Student: The target is an avidin/streptavidin family protein from Shewanella: MTKRTYFSMIVLLISSINYQLTSYATDTLVPSTKKEDTLIGAWYNFNAHGCSSMYITQESKKGRLTGDFANGQAGWCAKPEQWFPLTGHMIGDNALTFTVNWQNDSQDCQSYTVWDGEIKDGILYTNWVLTSTNGGKTYHGEDTFYRECKCRHCPTP

The starting minibinder is: MTEEERKAYLREIWKAIMELLKRGDTSALEILKEINGGQMPSDEFTDEQLKKLYDALKAKLKQ

Predicted structure:
Amino acid sequence: MTKRTYFSMIVLLISSINYQLTSYATDTLVPSTKKEDTLIGAWYNFNAHGCSSMYITQESKKGRLTGDFANGQAGWCAKPEQWFPLTGHMIGDNALTFTVNWQNDSQDCQSYTVWDGEIKDGILYTNWVLTSTNGGKTYHGEDTFYRECKCRHCPTP
Amino acid sequence: MTEEERKAYLREIWKAIMELLKRGDTSALEILKEINGGQMPSDEFTDEQLKKLYDALKAKLKQ
């Protein structure tokens, strides 16, 4: 049984009655365990260079996100298995942004990554930009995040 | 400002931040420091903060 925690989308669009309307429409027709739409929990990215983990630990009523992120790729400053604070925000029904400042108690990579993404069928598709705070180069790319780890190892807290 | 207008501002603000960062222009981060102490844009920003942030980011995009 999959647990999904939220409806998505425009569940808040009906100003006066969004609470029941969302529950009625989805629950009666689709016992798809509507609670499985929660952002809370683990999200995993994988590619040829390594696997990263993102844990969203809080989502506020108005869409603010907090959590932690571990880069799984070797060969750059943010070492694997190190966790960095993540903050973000829902900016649409299934659109969100989130940011990691690559600084924690152990290291400071003097850089930020910002992801801009969309969730489709439980998969988070993103574009990202990594920028240096010391005037260095910027980098950009694409990351896709899944709810299950598809690597031999994904960082865990 | 209406809730829909606030959401549109937030969406446009984040798009502008991403575009500036893709250009290598970190002034987006400096603008955030000036507007609200460096906090990322969220629904906790006042209408005035959203408008100021939007206007500043759009001005940078036109440079």

Tutor: All structures and outcomes here are unverified predictions from a structural model, not measurements.

Student: The first mutant combines K22F, L29M and D43R. Binder Lys22 touches target Val129, Leu29 touches target Tyr112, and Asp43 meets target Lys62 and His89. Tighter, looser or the same?

Tutor: Looser, by prediction, so the starting design remains our reference. No reliable pose emerges. Arginine near target Lys62 may be repelled, but the substitutions cannot be separated.

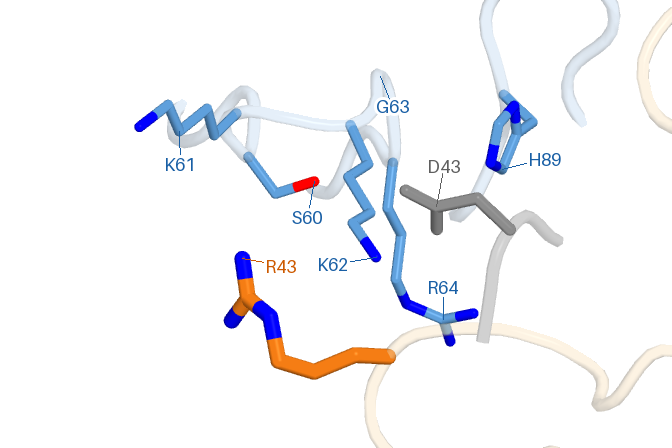
D43R on the earlier pose near target Lys62 and His89, with the old side chain gray, the new orange and target residues blue. Throughout, dashed lines are the polar contacts of just the one model drawn; a bond that most other predictions lack is treated as absent in the text.

Student: Binder Leu21, in the first helix, touches target Val129, while the loop residue Met40 grazes target Thr99. Would L21F with M40F be preferred?

Tutor: Yes, it is predicted to bind far better and becomes the reference. Phe21 reaches target Tyr112, Val114, Val129 and Thr131, and Phe40 lies against Thr99 and Tyr112. Binder Trp14 adds contacts with target Gly88, Phe98 and Thr99. The broad rings probably cover these strands more fully, though neither earns the credit alone.

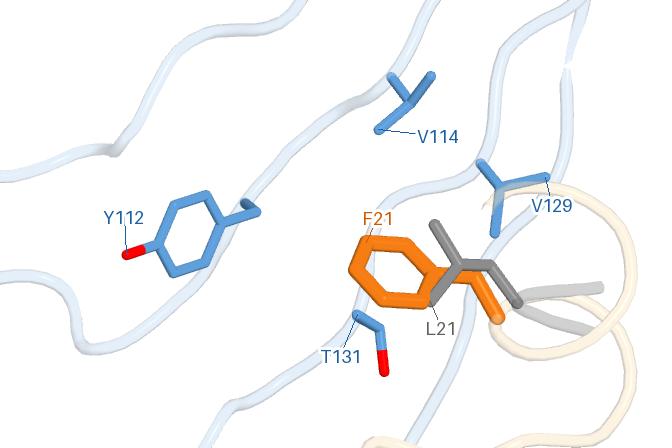
L21F with target Tyr112, Val114, Val129 and Thr131.

Student: How does E3P affect affinity? Glu3, early in the binder's first helix, forms a salt bridge with target Lys62.

Tutor: Predicted affinity decreases. Pro3 makes no lasting contact, and losing the charge pair is the likely cost.

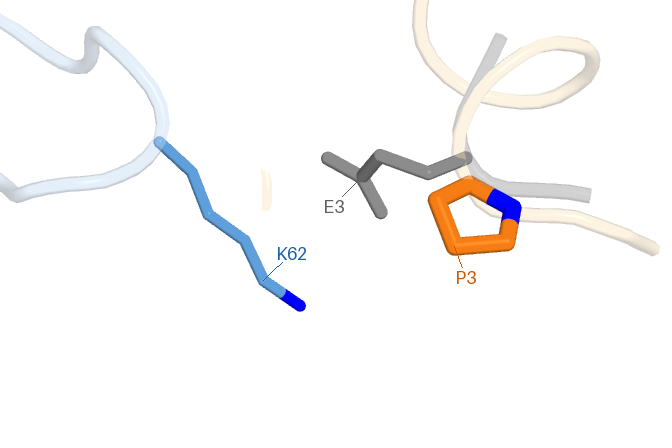
E3P with target Lys62.

Student: Binder Leu29, in the second helix, touches target Tyr112 and Thr133, and Glu44, in a loop, pairs with target Arg64. What is the verdict on L29F with E44R?

Tutor: Looser in the model. Phe29 keeps the same partners, but binder Phe21 loses target Tyr112. Arg44 brings positive charge beside target Arg64, which now pairs with binder Asp43. Repulsion or disturbed packing could be responsible.

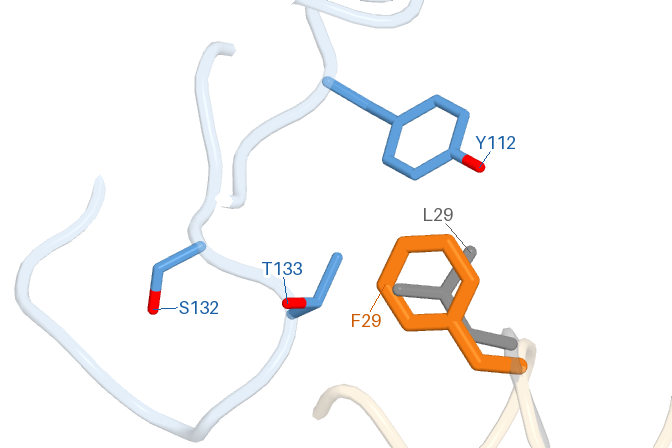
L29F with target Tyr112 and Thr133.

Student: Would L10N, R11A and F21N together beat the reference? Binder Leu10 brushes target His89, Arg11 rests on target Ile91, and Phe21 covers the patch around target Val114.

Tutor: No, the reference is predicted to bind far better, and the mutant finds no dependable pose. Each substitution removes nonpolar surface from the first helix, which plausibly matters.

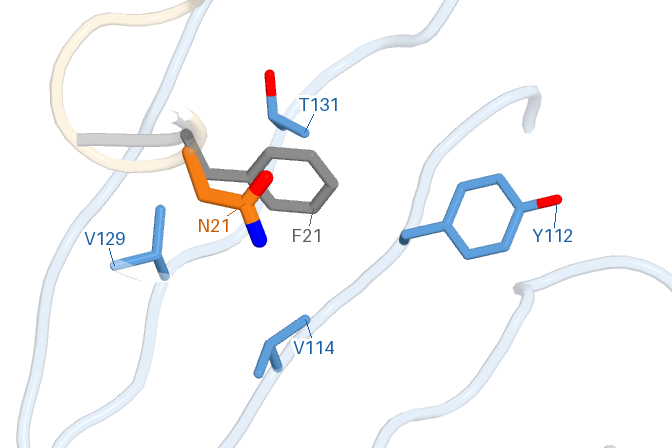
F21N on the earlier pose, with target Tyr112, Val114, Val129 and Thr131.

Student: What do E3D, K7R and Q39E do to affinity? Binder Glu3 pairs with target Lys62, while Lys7 and Gln39 have no regular partners.

Tutor: Computed affinity increases, and all three carry forward. Asp3 keeps the salt bridge, Arg7 and Glu39 make no consistent contact, and binder Glu44 loses its bridge to target Arg64. The contacts don't explain the gain.

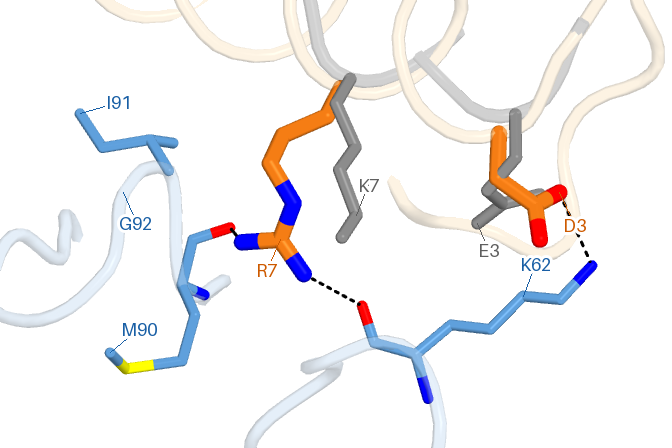
E3D and K7R with target Lys62, Met90, Ile91 and Gly92.

Student: Next come R11H, F21I and E44Y. Binder Arg11 touches target Ile91, Phe21 lies across target Tyr112 and Val114, and Glu44 skims target Arg64. Tighter or looser?

Tutor: Much looser, the model suggests, with no settled pose. Branched isoleucine may cover less than the flat ring does, although the other substitutions could contribute.

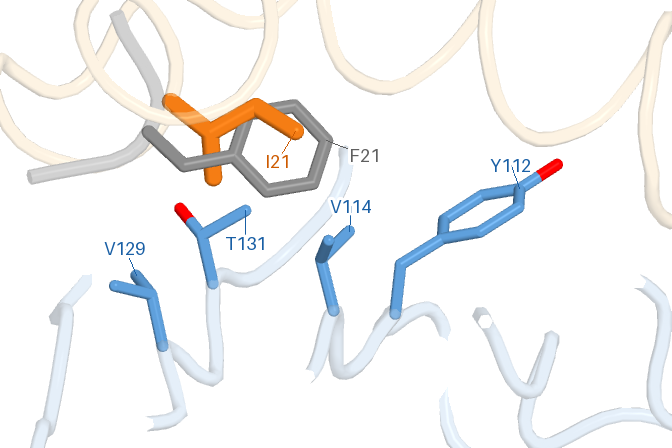
F21I on the earlier pose, with target Tyr112, Val114, Val129 and Thr131.

Student: Binder Met18, in the first helix, touches target Val114, Asp116 and Asn127 through Val129. Phe40 sits on target Thr99 and Tyr112. Asp43 touches target Lys62 and hydrogen-bonds to Ser60 and, through a backbone contact, His89. Is a mutant with M18V, F40T and D43N preferable?

Tutor: No, predicted binding strongly favors the reference, and the mutant's placement is uncertain. Shortening two packing side chains while removing a charge may give up too much.

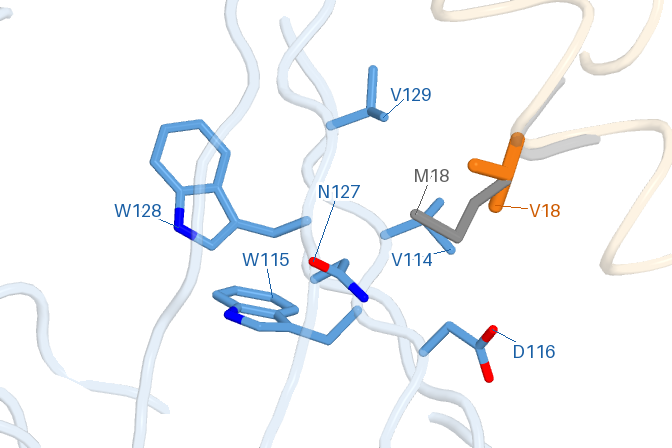
M18V on the earlier pose, with target Val114, Asp116, Trp128 and Val129.

Student: What is the effect of R7K with F40M? Binder Arg7 has no stable contact, and Phe40 touches target Thr99 and Tyr112.

Tutor: Expected affinity falls. Lys7 also lacks a partner. Met40 keeps target Thr99 but loses Tyr112, and binder Trp14 loses target Gly88 and Phe98. That suggests the ring helps seat the neighboring helix.

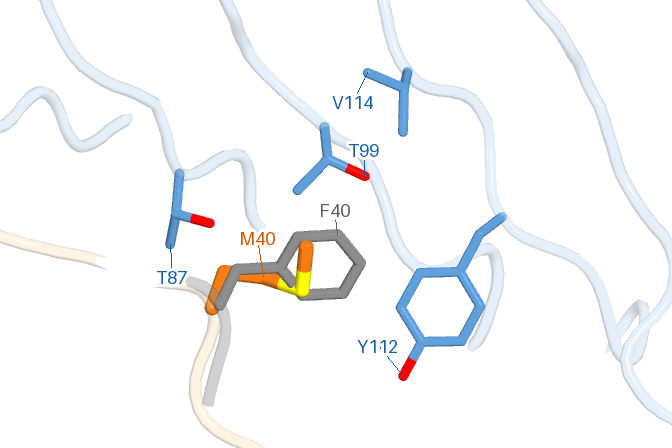
F40M with target Thr87, Thr99, Tyr112 and Val114.

Student: F40H, S42Y and D43W all lie in the binder's loop, where Phe40 meets target Thr99 and Tyr112, Ser42 meets Arg64, and Asp43 meets Ser60, Lys62 and His89. Your verdict?

Tutor: Far looser by prediction, without a trustworthy pose. Bulky rings at 42 and 43 may crowd the loop, and histidine is more polar than phenylalanine.

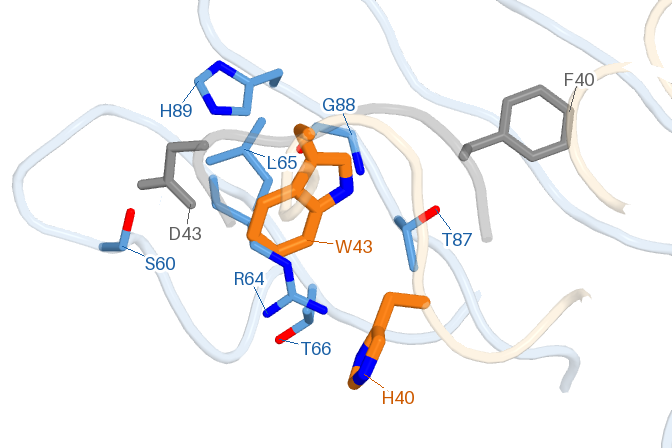
D43W and F40H on the earlier pose, with target Ser60, Arg64, Thr87 and His89.

Student: Would F40S with D43T be preferred? They replace the binder's ring on target Thr99 and Tyr112 and its acid beside target Ser60 and Lys62.

Tutor: No, the reference binds much better in the model. The pose shifts: Ser40 only skims target Asn101 and Tyr112, and Thr43 hydrogen-bonds to the backbone of target Gly88. Binder Trp14 loses target Gly88 and Phe98, and Ser42 loses target Arg64. The new bond apparently cannot make up for the lost contacts.

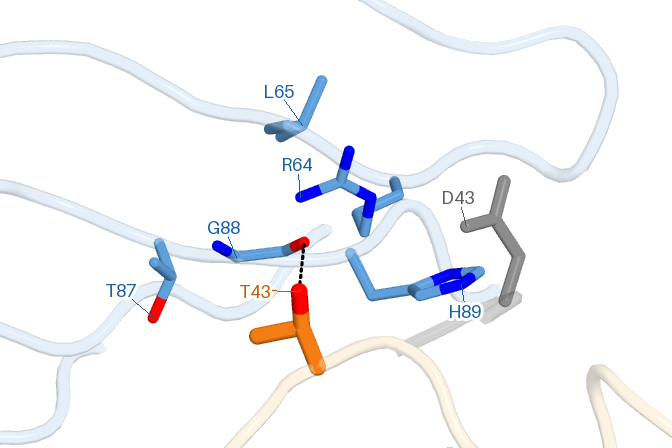
D43T with target Arg64, Gly88 and His89, with the old binder laid onto the new pose.

Student: Gly24, in the turn after the binder's first helix, lightly touches target Thr131 and Thr138. How does G24L affect affinity?

Tutor: Predicted affinity drops sharply, and no clear pose remains. Leucine may not fit, or the turn may need backbone angles that favor glycine.

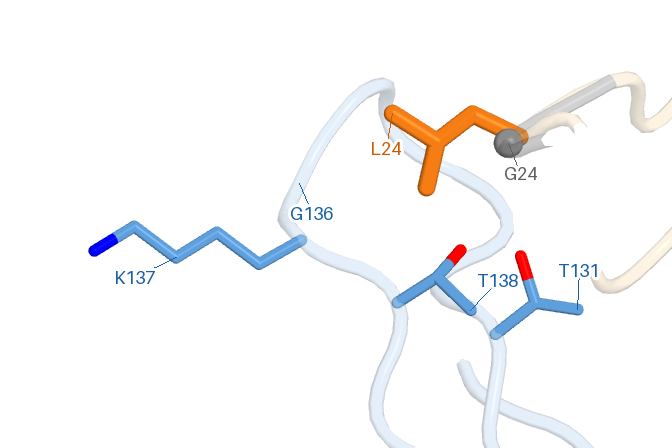
G24L with target Thr131, Gly136, Lys137 and Thr138.

Student: Binder Arg11, Lys22 and Ser42 touch target Ile91, Val129 and Arg64, respectively. Are R11W, K22W and S42F together tighter or looser?

Tutor: They are computed to be much looser, with no convincing pose. Large rings may not fit these sites, but I cannot single one out.

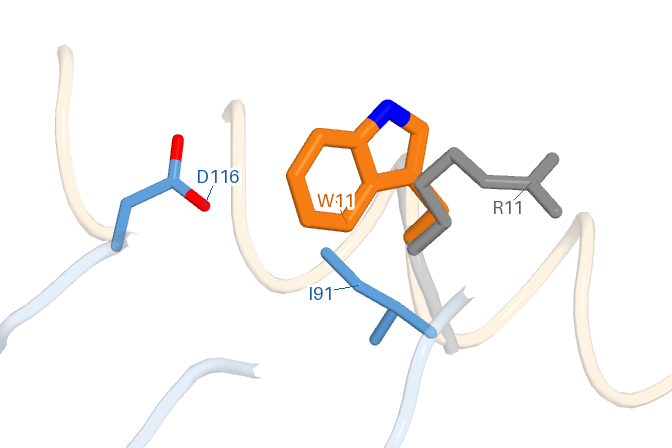
R11W on the earlier pose, with target Ile91 and Asp116.

Student: Would R11Y with F21M improve on the reference? Binder Arg11 leans on target Ile91, and Phe21 on target Tyr112, Val114, Val129 and Thr131.

Tutor: No, the reference is expected to bind far better. Yet Tyr11 and Met21 keep those partners, and binder Phe40 gains target Val114. The contacts leave this loss unexplained.

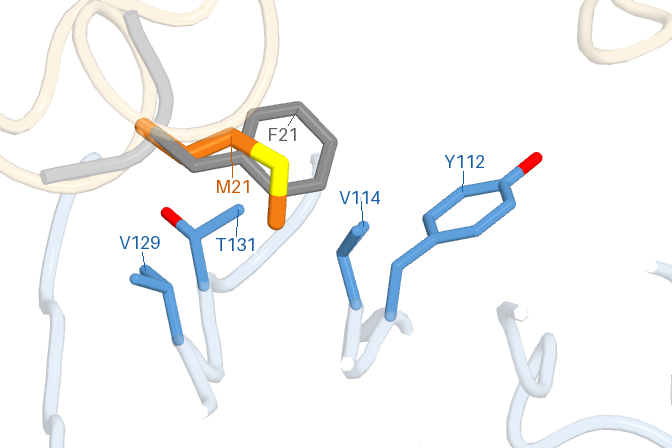
F21M with target Tyr112, Val114, Val129 and Thr131.

Student: What does F40M alone do, replacing the binder's ring on target Thr99 and Tyr112?

Tutor: Modelled affinity decreases greatly. Again Met40 keeps only target Thr99, and binder Trp14 loses target Gly88 and Phe98. This isolates position 40, where a flexible chain seems a poor substitute for the ring.

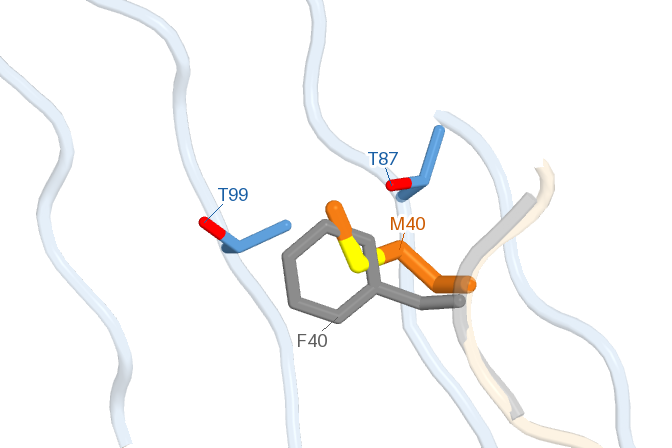
F40M with target Thr87 and Thr99, with the old binder laid onto the new pose.

Student: And the verdict on D43Q alone? Binder Asp43 engages target Ser60, Lys62 and His89.

Tutor: Looser, as predicted by the model. Gln43 merely brushes target Lys62 and Met90, and binder Trp14 loses target Gly88, Phe98 and Thr99. Binder Lys22, Ser42 and Glu44 gain contacts with target His140, His89 and Arg64, respectively, without compensating. Aspartate's short reach and charge probably help anchor the loop.

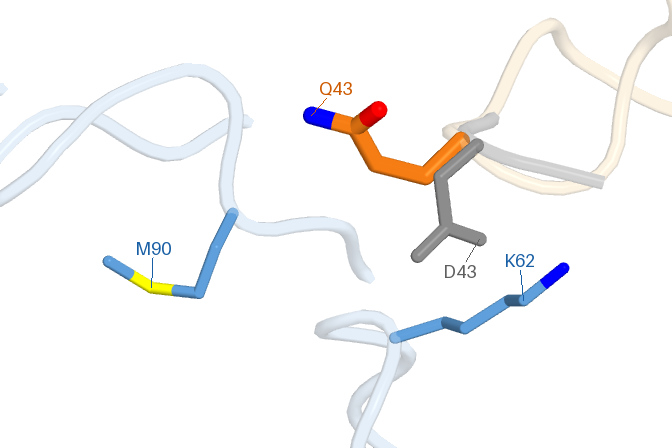
D43Q with target Lys62 and Met90, with the old binder laid onto the new pose.

Student: Binder Leu10 now rests against target His89. Would L10S be preferred?

Tutor: No, the reference is far ahead in predicted binding, and the mutant has no reliable pose. Small, polar serine probably loses that packing and may destabilize the helix.

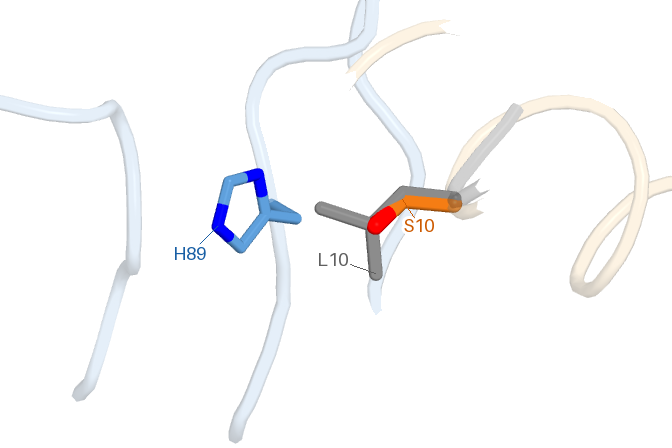
L10S on the earlier pose, with target His89.

Student: How do L10H, F40T and D43L affect affinity? Binder Leu10 touches target His89, Phe40 touches Thr99 and Tyr112, and Asp43 meets Ser60, Lys62 and His89.

Tutor: Predicted affinity falls steeply, leaving the pose unresolved. Polar residues replace nonpolar ones and leucine replaces a hydrogen-bonding acid, so each may be mismatched.

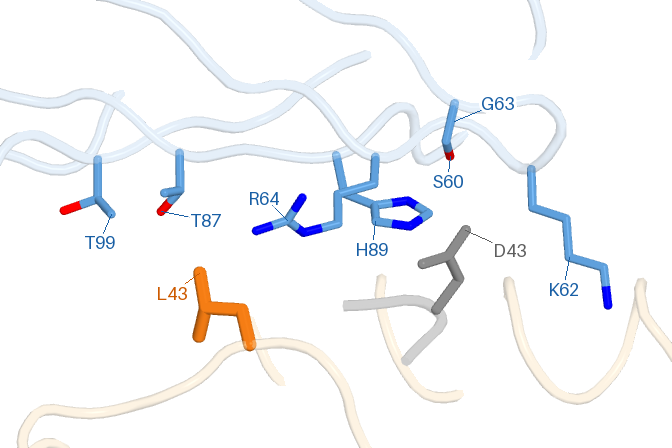
D43L on the earlier pose, with target Ser60, Lys62, Arg64 and His89.

Student: Binder Met18 lies against target Val114, Asp116, Asn127, Trp128 and Val129. Is M18K tighter, looser or the same?

Tutor: Much tighter by prediction, and it carries forward. Lys18 keeps most of that packing, forms a salt bridge with target Asp116 and hydrogen-bonds to the backbone of target Asn127, though binder Phe21 loses target Val129. Lysine's carbon chain likely stands in for methionine while its charged tip satisfies the polar groups.

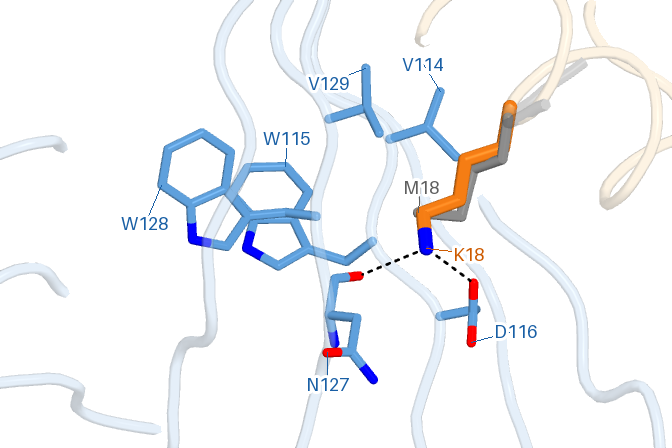
M18K with target Val114, Asp116, Asn127, Trp128 and Val129.

Student: Which design is best overall?

Tutor: That one, carrying E3D, K7R, M18K, L21F, Q39E and M40F. It is predicted to bind far better than the start, with a confidently modelled interface: MTDEERRAYLREIWKAIKELFKRGDTSALEILKEINGGEFPSDEFTDEQLKKLYDALKAKLKQ

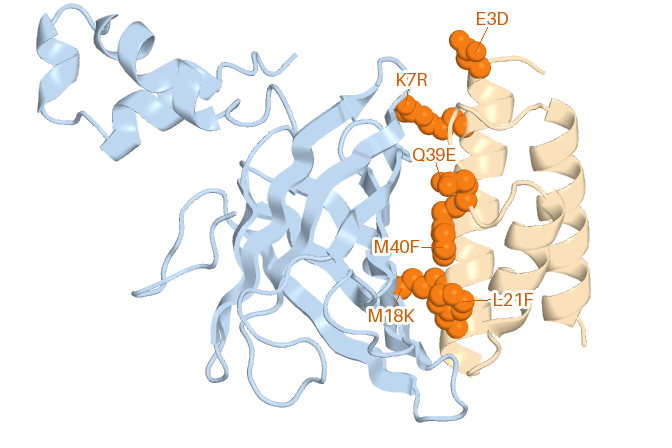
The whole final complex, with the target pale blue, the binder pale orange and side chains that differ from the start as orange spheres.

Student: So what does this target want from a binder?

Tutor: The predictions favor aromatic rings over the target's strands around Thr99, Tyr112 and Val114, supplied by binder Trp14, Phe21 and Phe40. Of these, only Phe40 is tested alone. They also favor leucine at 10 against target His89 and a long, positive side chain at 18 to reach target Asp116. Near target Lys62 they favor acids, at 3 and at 43, where aspartate also hydrogen-bonds to target Ser60. Arg11 stays against target Ile91, though its replacements all come with other changes.

They argue against bulk at Gly24, a small polar residue at 10, and giving up the ring at 40 or the acids at 3 and 43. Less certainly, since the evidence comes from combined substitutions, they disfavor smaller residues at 21, large rings at 42 and 43, and positive charge facing target Lys62 or Arg64.